# Nanobody variants against a GIY-YIG nuclease family protein

The target is a GIY-YIG nuclease family protein from Gammaproteobacteria.

Target sequence: MNWHVYIIRASDDSLYTGITTDVERRFQEHQQASSGIKGGRGAKFFYGRQPVDIVYQETGHDRRSASRREAAIKKMSRQQKQRLVLGQNVPGNDVR

Starting nanobody, numbered sequentially along the chain: QVQLQESGGGLVQAGGSLRLSCAASGSTSSIHAMGWYRQAPGKEREFVAAINNSDYTLYRDSVKGRFTISRDNAKNTVYLQMNSLKPEDTAVYYCAAIFLGFGGSEAYWGQGTQVTVSS

This is the structural model for those sequences.
């Protein structure tokens, strides 16, 4: 089954990283969490934040590679995540 | 293959405004993000602002609140609205189109447009 790594921009401009097999279903689950529905499957991160949009996806993972990638992204600083979302290299002279 | 055409540069007094445009043509459907970099004489090229295909934006700290990036998906064009310009903003501004490929990201560059801010 195909796993996705995704990043959601929340209403307070924070960036949430997760993995799933179905990004649209997972986004709806997070919306339910943000609306106060208890017992739902959305992440607790969204209990005080609304998911605004999906700003980044990586496809083609299996579960193990998606989990490793999720952990790596969660260790990034906010600025590093922002650059990942934009496909940016370090600011400078070229695209290396 | 993509081609980028910048426009909108020029000479402006400090405190003034300019709007840069960058139109992309060619193989544009796979563009992940577009953005602006600038290079002043004797300095390294530096990031200014970018917007991705989900309209997520990022700005260099020194331009936040003064510059706004936007895009028109129908025209494959991004805009940089530059307000409250300072002499430090003087540079050649380059448009970049970013593609995500195997092994990392890849950027294509325009020819640049000069922005000169006089005091």
């Amino acid at each position: 089954m195909n796993w996705h790594v995704y990043i959601i921009r929340a209403s307070d401009d924070s960036l949430y990283t997760g993995i799933t097999t179905d990004v649209e279903r997972r986004f709806q689950e997070h919306q339910q969490a943000s609306s106060g529905i208890k017992g739902g499957r959305g992440a607790k991160f969204f209990y005080g934040r609304q998911p605004v949009d999906i700003v980044y996806q990586e496809t083609g993972h299996d579960r193990r590679s998606a989990s490793r990638r999720e952990a790596a992204i969660k260790k990034m600083s906010r600025q590093q995540k922002q650059r990942l979302v934009l496909g940016q290299n370090v600011p400078g002279n070229d695209v290396r | 293959q993509v081609q980028l055409q910048e426009s909108g540069g020029g000479l402006v007094q400090a405190g003034g405004s300019l709007r840069l445009s960058c139109a992309a043509s060619g193989s544009t459907s796979s563009i992940h993000a577009m953005g602006w970099y600038r290079q002043a004489p004797g300095k390294e090229r530096e990031f200014v602002a970018a917007i991705n295909n989900s309209d997520y934006t990022l700005y260099r700290d020194s331009v936040k609140g003064r510059f706004t990036i936007s895009r028109d998906n129908a025209k494959n064009t991004v805009y940089l609205q530059m307000n409250s310009l300072k002499p430090e903003d003087t540079a050649v501004y380059y448009c970049a189109a970013i593609f995500l490929g195997f092994g990392g990201s890849e950027a294509y560059w325009g020819q640049g447009t000069q922005v000169t801010v006089s005091s």

All structures and binding outcomes are computational predictions, not experimental measurements.

## H32V and I98S

Binder His32, in CDR1, hydrogen-bonds to the backbone of target Val85 and touches target Leu86, while Ile98, in CDR3, rests on target Gly87. Predicted binding after H32V and I98S is reduced, and the starting design remains the current lead. No reliable pose emerges. Both smaller side chains may give up contact, but their effects cannot be separated.

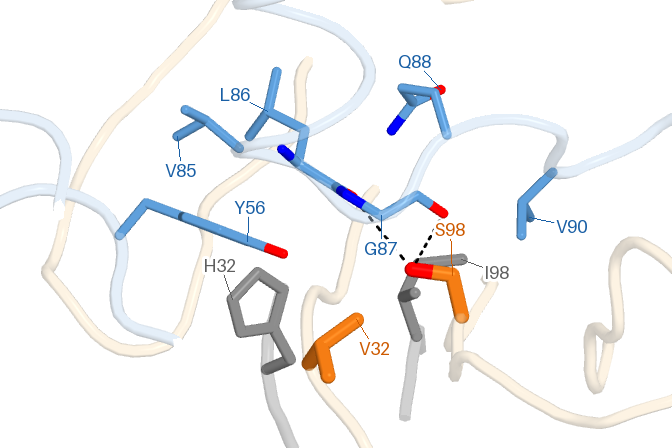
H32V and I98S near target Val85, Leu86 and Gly87, with old side chains gray, new ones orange and target residues blue. In every panel, a dashed line is a polar contact in that particular model; the text counts only contacts that most of the models share.

## Y56F

Binder Tyr56, in CDR2, lies against target Arg9, Leu15, Val55, Gln82, Val85 and Leu86, and hydrogen-bonds to Gln82. With Y56F, the nanobody is expected to bind less strongly than the current lead. Its placement is uncertain, but phenylalanine lacks only the hydroxyl, which suggests that the hydrogen bond matters.

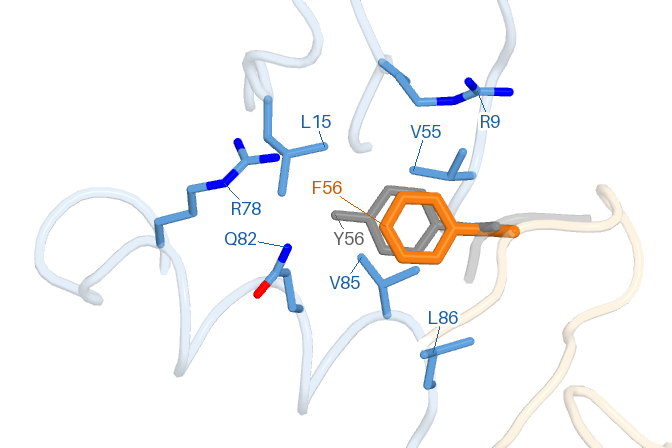
Y56F among target Arg9, Val55, Gln82 and Val85.

## A50F

A50F puts an aromatic ring in CDR2, where Ala50 meets target Leu86. The mutation appears to hurt modelled binding severely. No dependable complex results, plausibly because a space suited to a methyl group cannot hold the ring.

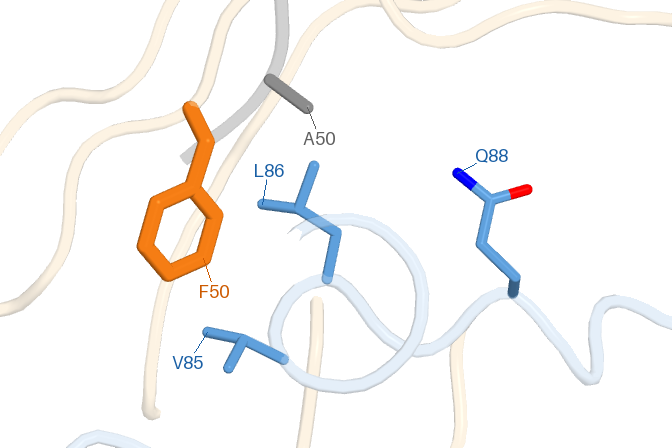
A50F beside target Val85, Leu86 and Gln88.

## Y56R and S105T

This candidate replaces binder Tyr56, with its broad contacts around target Gln82, and CDR3 Ser105, which touches target Gly87 and hydrogen-bonds to its backbone. Predicted binding falls sharply, with no trustworthy pose. Arginine may fit poorly on a largely hydrophobic patch beside positively charged target Arg9, although S105T could also contribute.

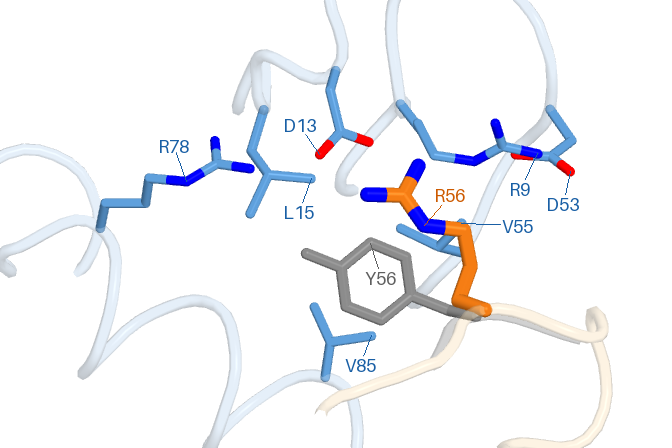
Y56R laid onto the earlier design's pose, near target Arg9, Leu15 and Val55.

## L58M

Binder Leu58, in CDR2, sits against target Gln82 and Leu86. With L58M, the nanobody is predicted to bind less strongly. The new contacts are unresolved, but branched leucine may fill this site better than flexible methionine.

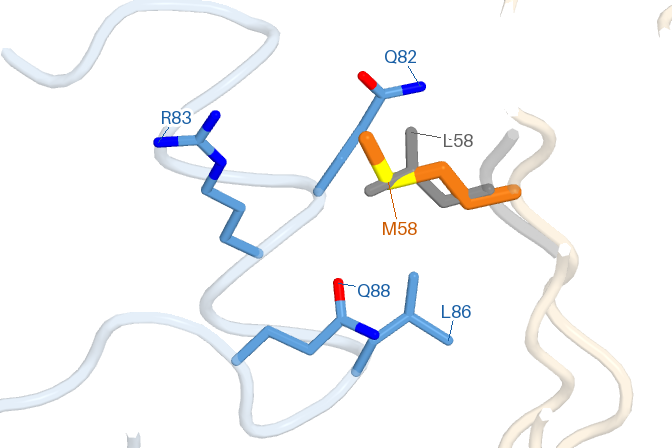
L58M near target Gln82, Arg83 and Leu86.

## Y56F and T57D

Y56F again removes the hydroxyl facing target Gln82, while T57D adds a charge at a CDR2 position without stable target contact. The pair appears to hurt computed binding, and the binder cannot be placed reliably. Loss of the hydroxyl could suffice, leaving the role of Asp57 unclear.

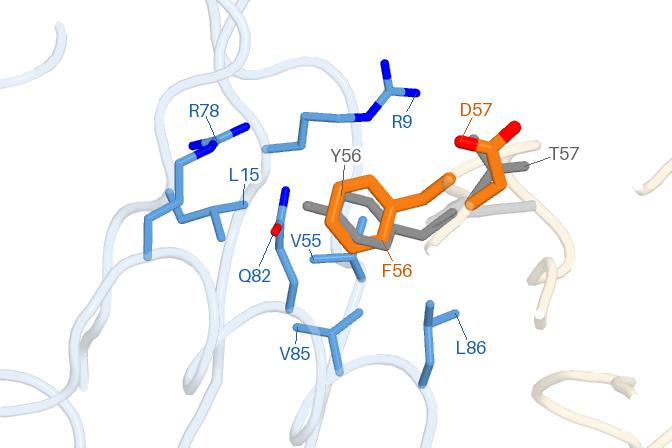
Y56F and T57D with target Arg9, Gln82 and Leu86.

## A107G

A107G removes a methyl group from CDR3 Ala107, which has no lasting contact with the target. Predicted binding is reduced, so the starting design is still the current lead. No clear pose is available to explain this, though glycine may loosen the loop.

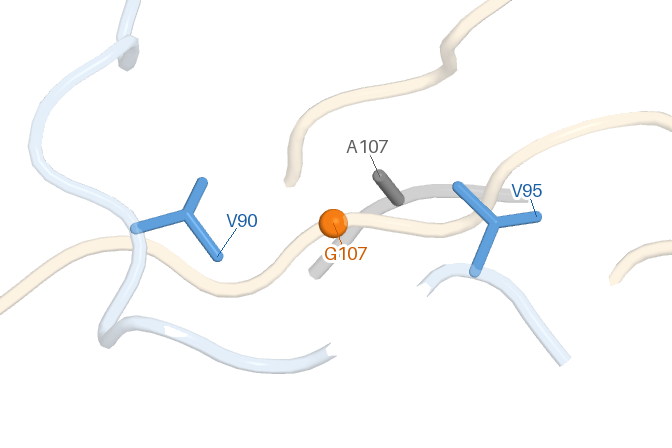
A107G with target Val90 and Val95.

## G101I

Binder Gly101, also in CDR3, makes no persistent target contact. With G101I, the nanobody is expected to bind more strongly, and this candidate becomes the current lead. Ile101 makes no steady contact either. Elsewhere, binder Ser54 gains contact with target Val55, and binder Ser105 stops packing against target Gly87. The benefit may be indirect, through a more constrained loop.

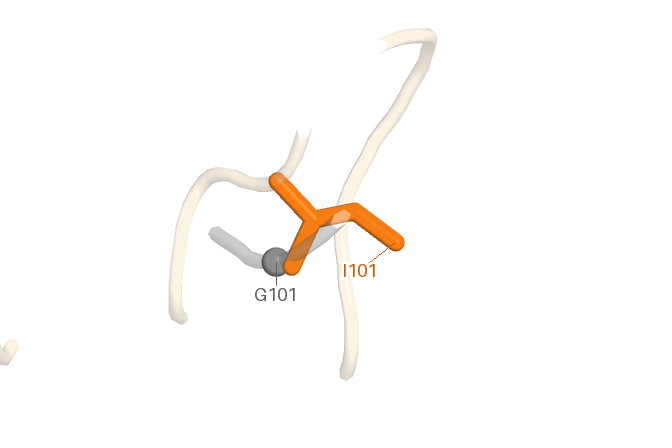
G101I, with no target residue close enough to draw.

## H32Y

In the current lead, binder His32 touches target Tyr56 and Leu86 and hydrogen-bonds to the target Val85 backbone. H32Y appears to help predicted binding and is carried forward with G101I. Tyr32 keeps these interactions and also lies against target Val85 and Gly87. The larger ring's coverage probably outweighs the losses elsewhere: binder Ala33 and Tyr56 no longer pack against target Leu86 and Gln82, respectively, and binder Ser54 loses its hydrogen bond to the target Ile54 backbone.

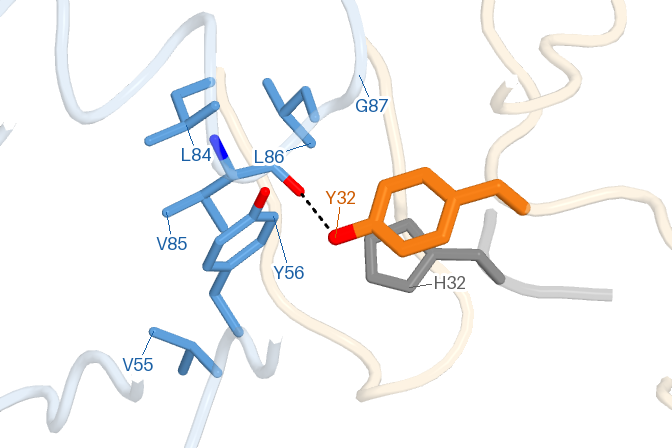
H32Y beside target Tyr56, Val85, Leu86 and Gly87.

## G103V

G103V adds a branched side chain at CDR3 Gly103, which has no stable target contact. Predicted binding is greatly reduced, and the current lead stands. Val103 gains no lasting partner, so the contacts do not explain the drop.

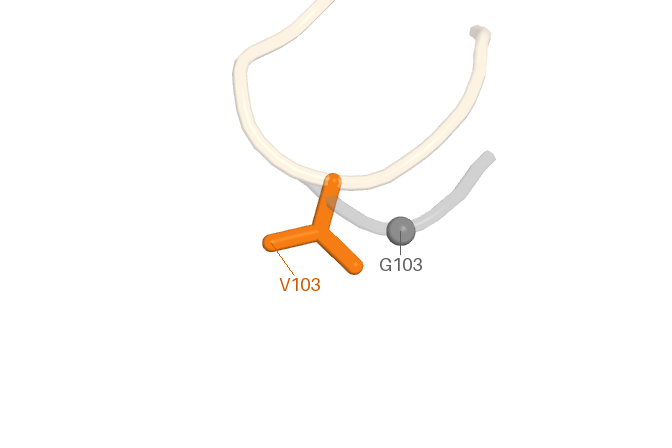
G103V, with no target residue near enough to show.

## S54N and E106Y

Binder Ser54, in CDR2, touches target Val55, whereas Glu106, in CDR3, has no regular target partner. With S54N and E106Y, the nanobody is predicted to bind less strongly. Asn54 keeps the Val55 contact, and Tyr106 only grazes target Asp94. The larger side chains seem to add little, and neither can be singled out as the cause.

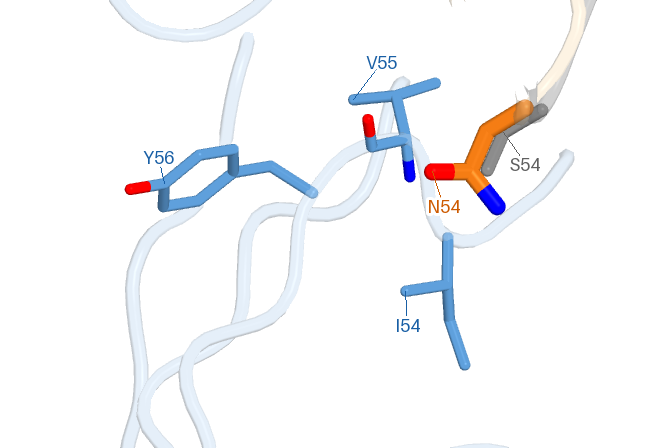
S54N near target Ile54, Val55 and Tyr56.

## Y32H and S54N

This candidate restores histidine where binder Tyr32 covers target Tyr56 and Val85 through Gly87, and replaces Ser54 beside target Val55. The combination appears to hurt modelled binding badly. His32 retains the Val85 backbone bond but packs only against Leu86. The pose shifts, and binder Ala33 regains contact with target Leu86. Reduced aromatic coverage probably contributes, consistent with H32Y, though Asn54 may add to the loss.

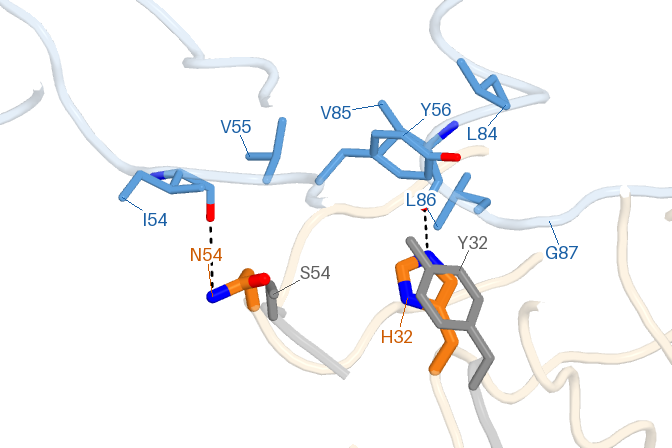
Y32H and S54N with target Val55, Tyr56, Val85 and Leu86.

## G103V and A107T

Neither Gly103 nor Ala107 in CDR3 steadily contacts the target. Predicted binding after G103V and A107T is improved, and both mutations join the current lead. Val103 now rests against target Asp94, while Thr107 has no stable target contact. Because G103V alone is strongly unfavorable in the same background, Thr107 may help shape the loop so that valine reaches the target. A107T is not tested alone.

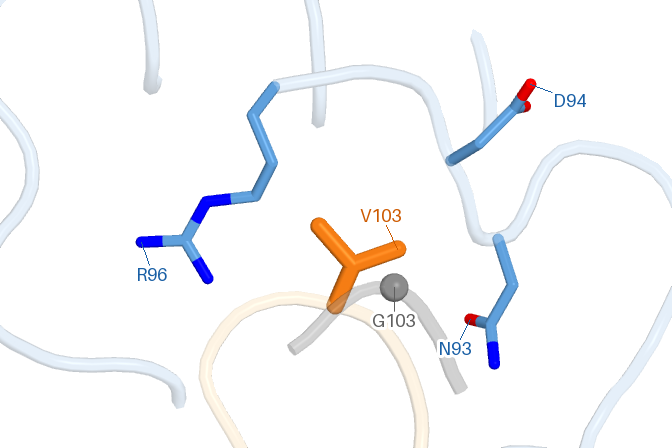
G103V near target Asn93, Asp94 and Arg96.

## A33L

Binder Ala33, in CDR1, now only brushes target Leu86. With A33L, the nanobody is expected to bind far less strongly than the current lead. No convincing pose is found. Leucine probably crowds the interface, suggesting that a light contact need not mean spare room.

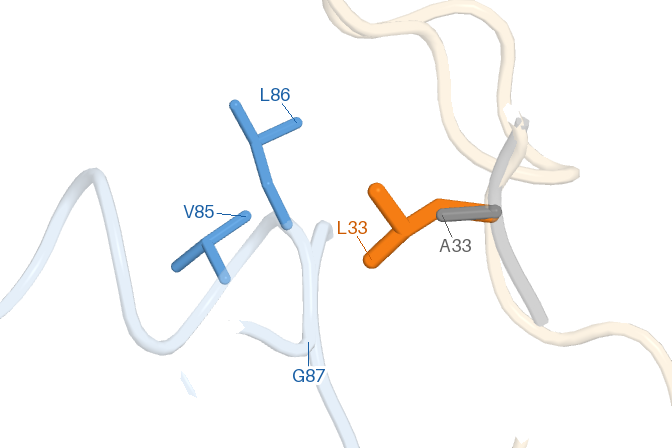
A33L laid onto the earlier design's pose, beside target Val85, Leu86 and Gly87.

## I51A and S105T

Binder Ile51, in CDR2, lightly touches target Leu86. Binder Ser105 hydrogen-bonds to the target Gly87 backbone and, through its own backbone, to target Asn89. Together, I51A and S105T appear to hurt predicted binding greatly. Ala51 still grazes Leu86, and Thr105 bonds to Asn89 but touches Gly87 without a hydrogen bond. That missing bond, poorer internal support for CDR2, or both may be responsible.

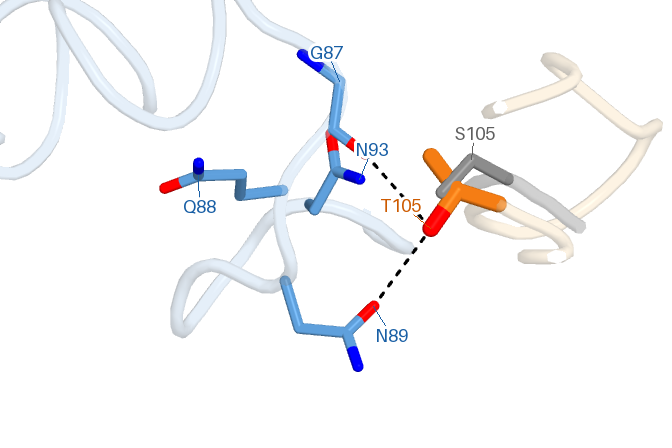
S105T beside target Gly87, Gln88 and Asn89.

## S54N and G104A

Binder Ser54 contacts target Val55, and CDR3 Gly104 skims target Asn89 and Asn93. Computed binding after S54N and G104A is reduced. Asn54 still meets Val55, but Ala104 has no steady target contact. The loop may need glycine here, although S54N could equally account for the decline.

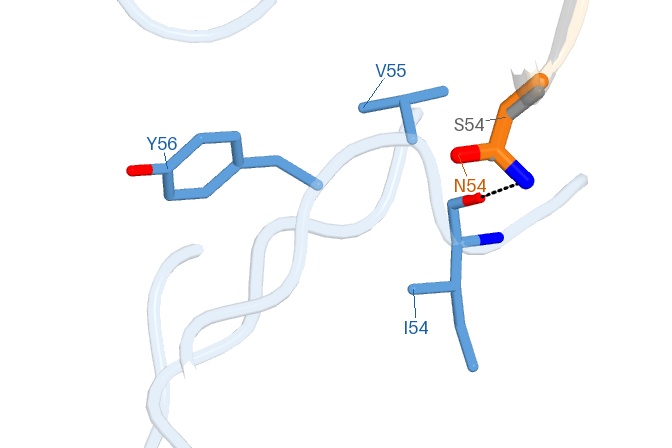
S54N alongside target Ile54, Val55 and Tyr56.

## Y32F

Binder Tyr32 lies against target Tyr56, Val85, Leu86 and Gly87 and hydrogen-bonds to the Val85 backbone. With Y32F, the nanobody is predicted to bind less strongly, and the current lead is retained. Phe32 preserves the packing but loses the bond. Tyrosine likely suits this site because it combines the hydrogen bonding seen with histidine and the coverage of phenylalanine.

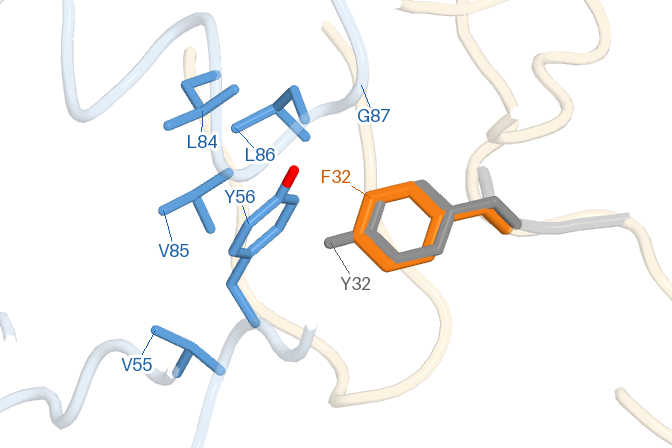
Y32F near target Tyr56, Val85, Leu86 and Gly87.

## H32Y, G101I, G103V and A107T combined

The best design overall carries these four mutations. Its predicted binding is far better than that of the starting nanobody, and its interface is modelled with moderate confidence.

Final sequence: QVQLQESGGGLVQAGGSLRLSCAASGSTSSIYAMGWYRQAPGKEREFVAAINNSDYTLYRDSVKGRFTISRDNAKNTVYLQMNSLKPEDTAVYYCAAIFLIFVGSETYWGQGTQVTVSS

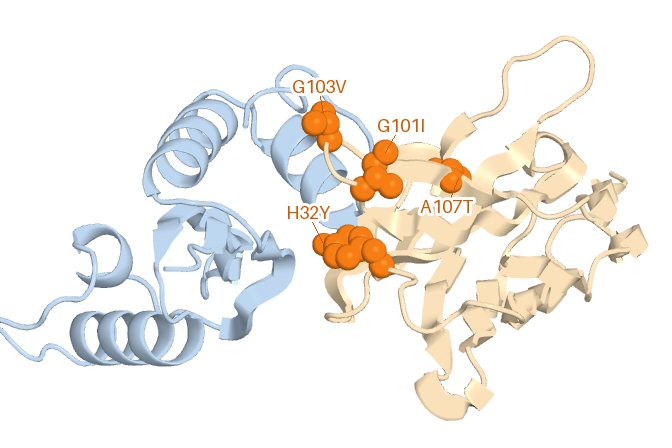
The whole final complex, with the target pale blue, the binder pale orange and side chains that differ from the start as orange spheres.

The predictions favor a binder that surrounds target Val85, Leu86 and Gly87, where a helix gives way to a loop, and pairs close packing with hydrogen bonds. Tyrosine is preferred at binder positions 32 and 56, offering both a ring and a bond to the target Val85 backbone or Gln82, respectively. Near target Leu86, small alanines suit binder positions 33 and 50, and leucine suits position 58.

The modelled interface also retains hydrogen bonds from binder Tyr37 to target Gln88, binder Asn52 to the target Val55 and Val85 backbones, and binder Ser105 to target Gly87 and Asn89. Binder Ser54 and Ile98 rest on target Val55 and Gly87, respectively. In CDR3, the predictions favor Ile101, and Val103 when accompanied by Thr107.

On the binder, they argue against bulk at positions 33 and 50, loss of the hydroxyl at 32 or 56, methionine at 58, glycine at 107, and Val103 on its own. Asn54, Arg56 and Thr105 also merit caution, although the evidence against them comes only from paired mutations.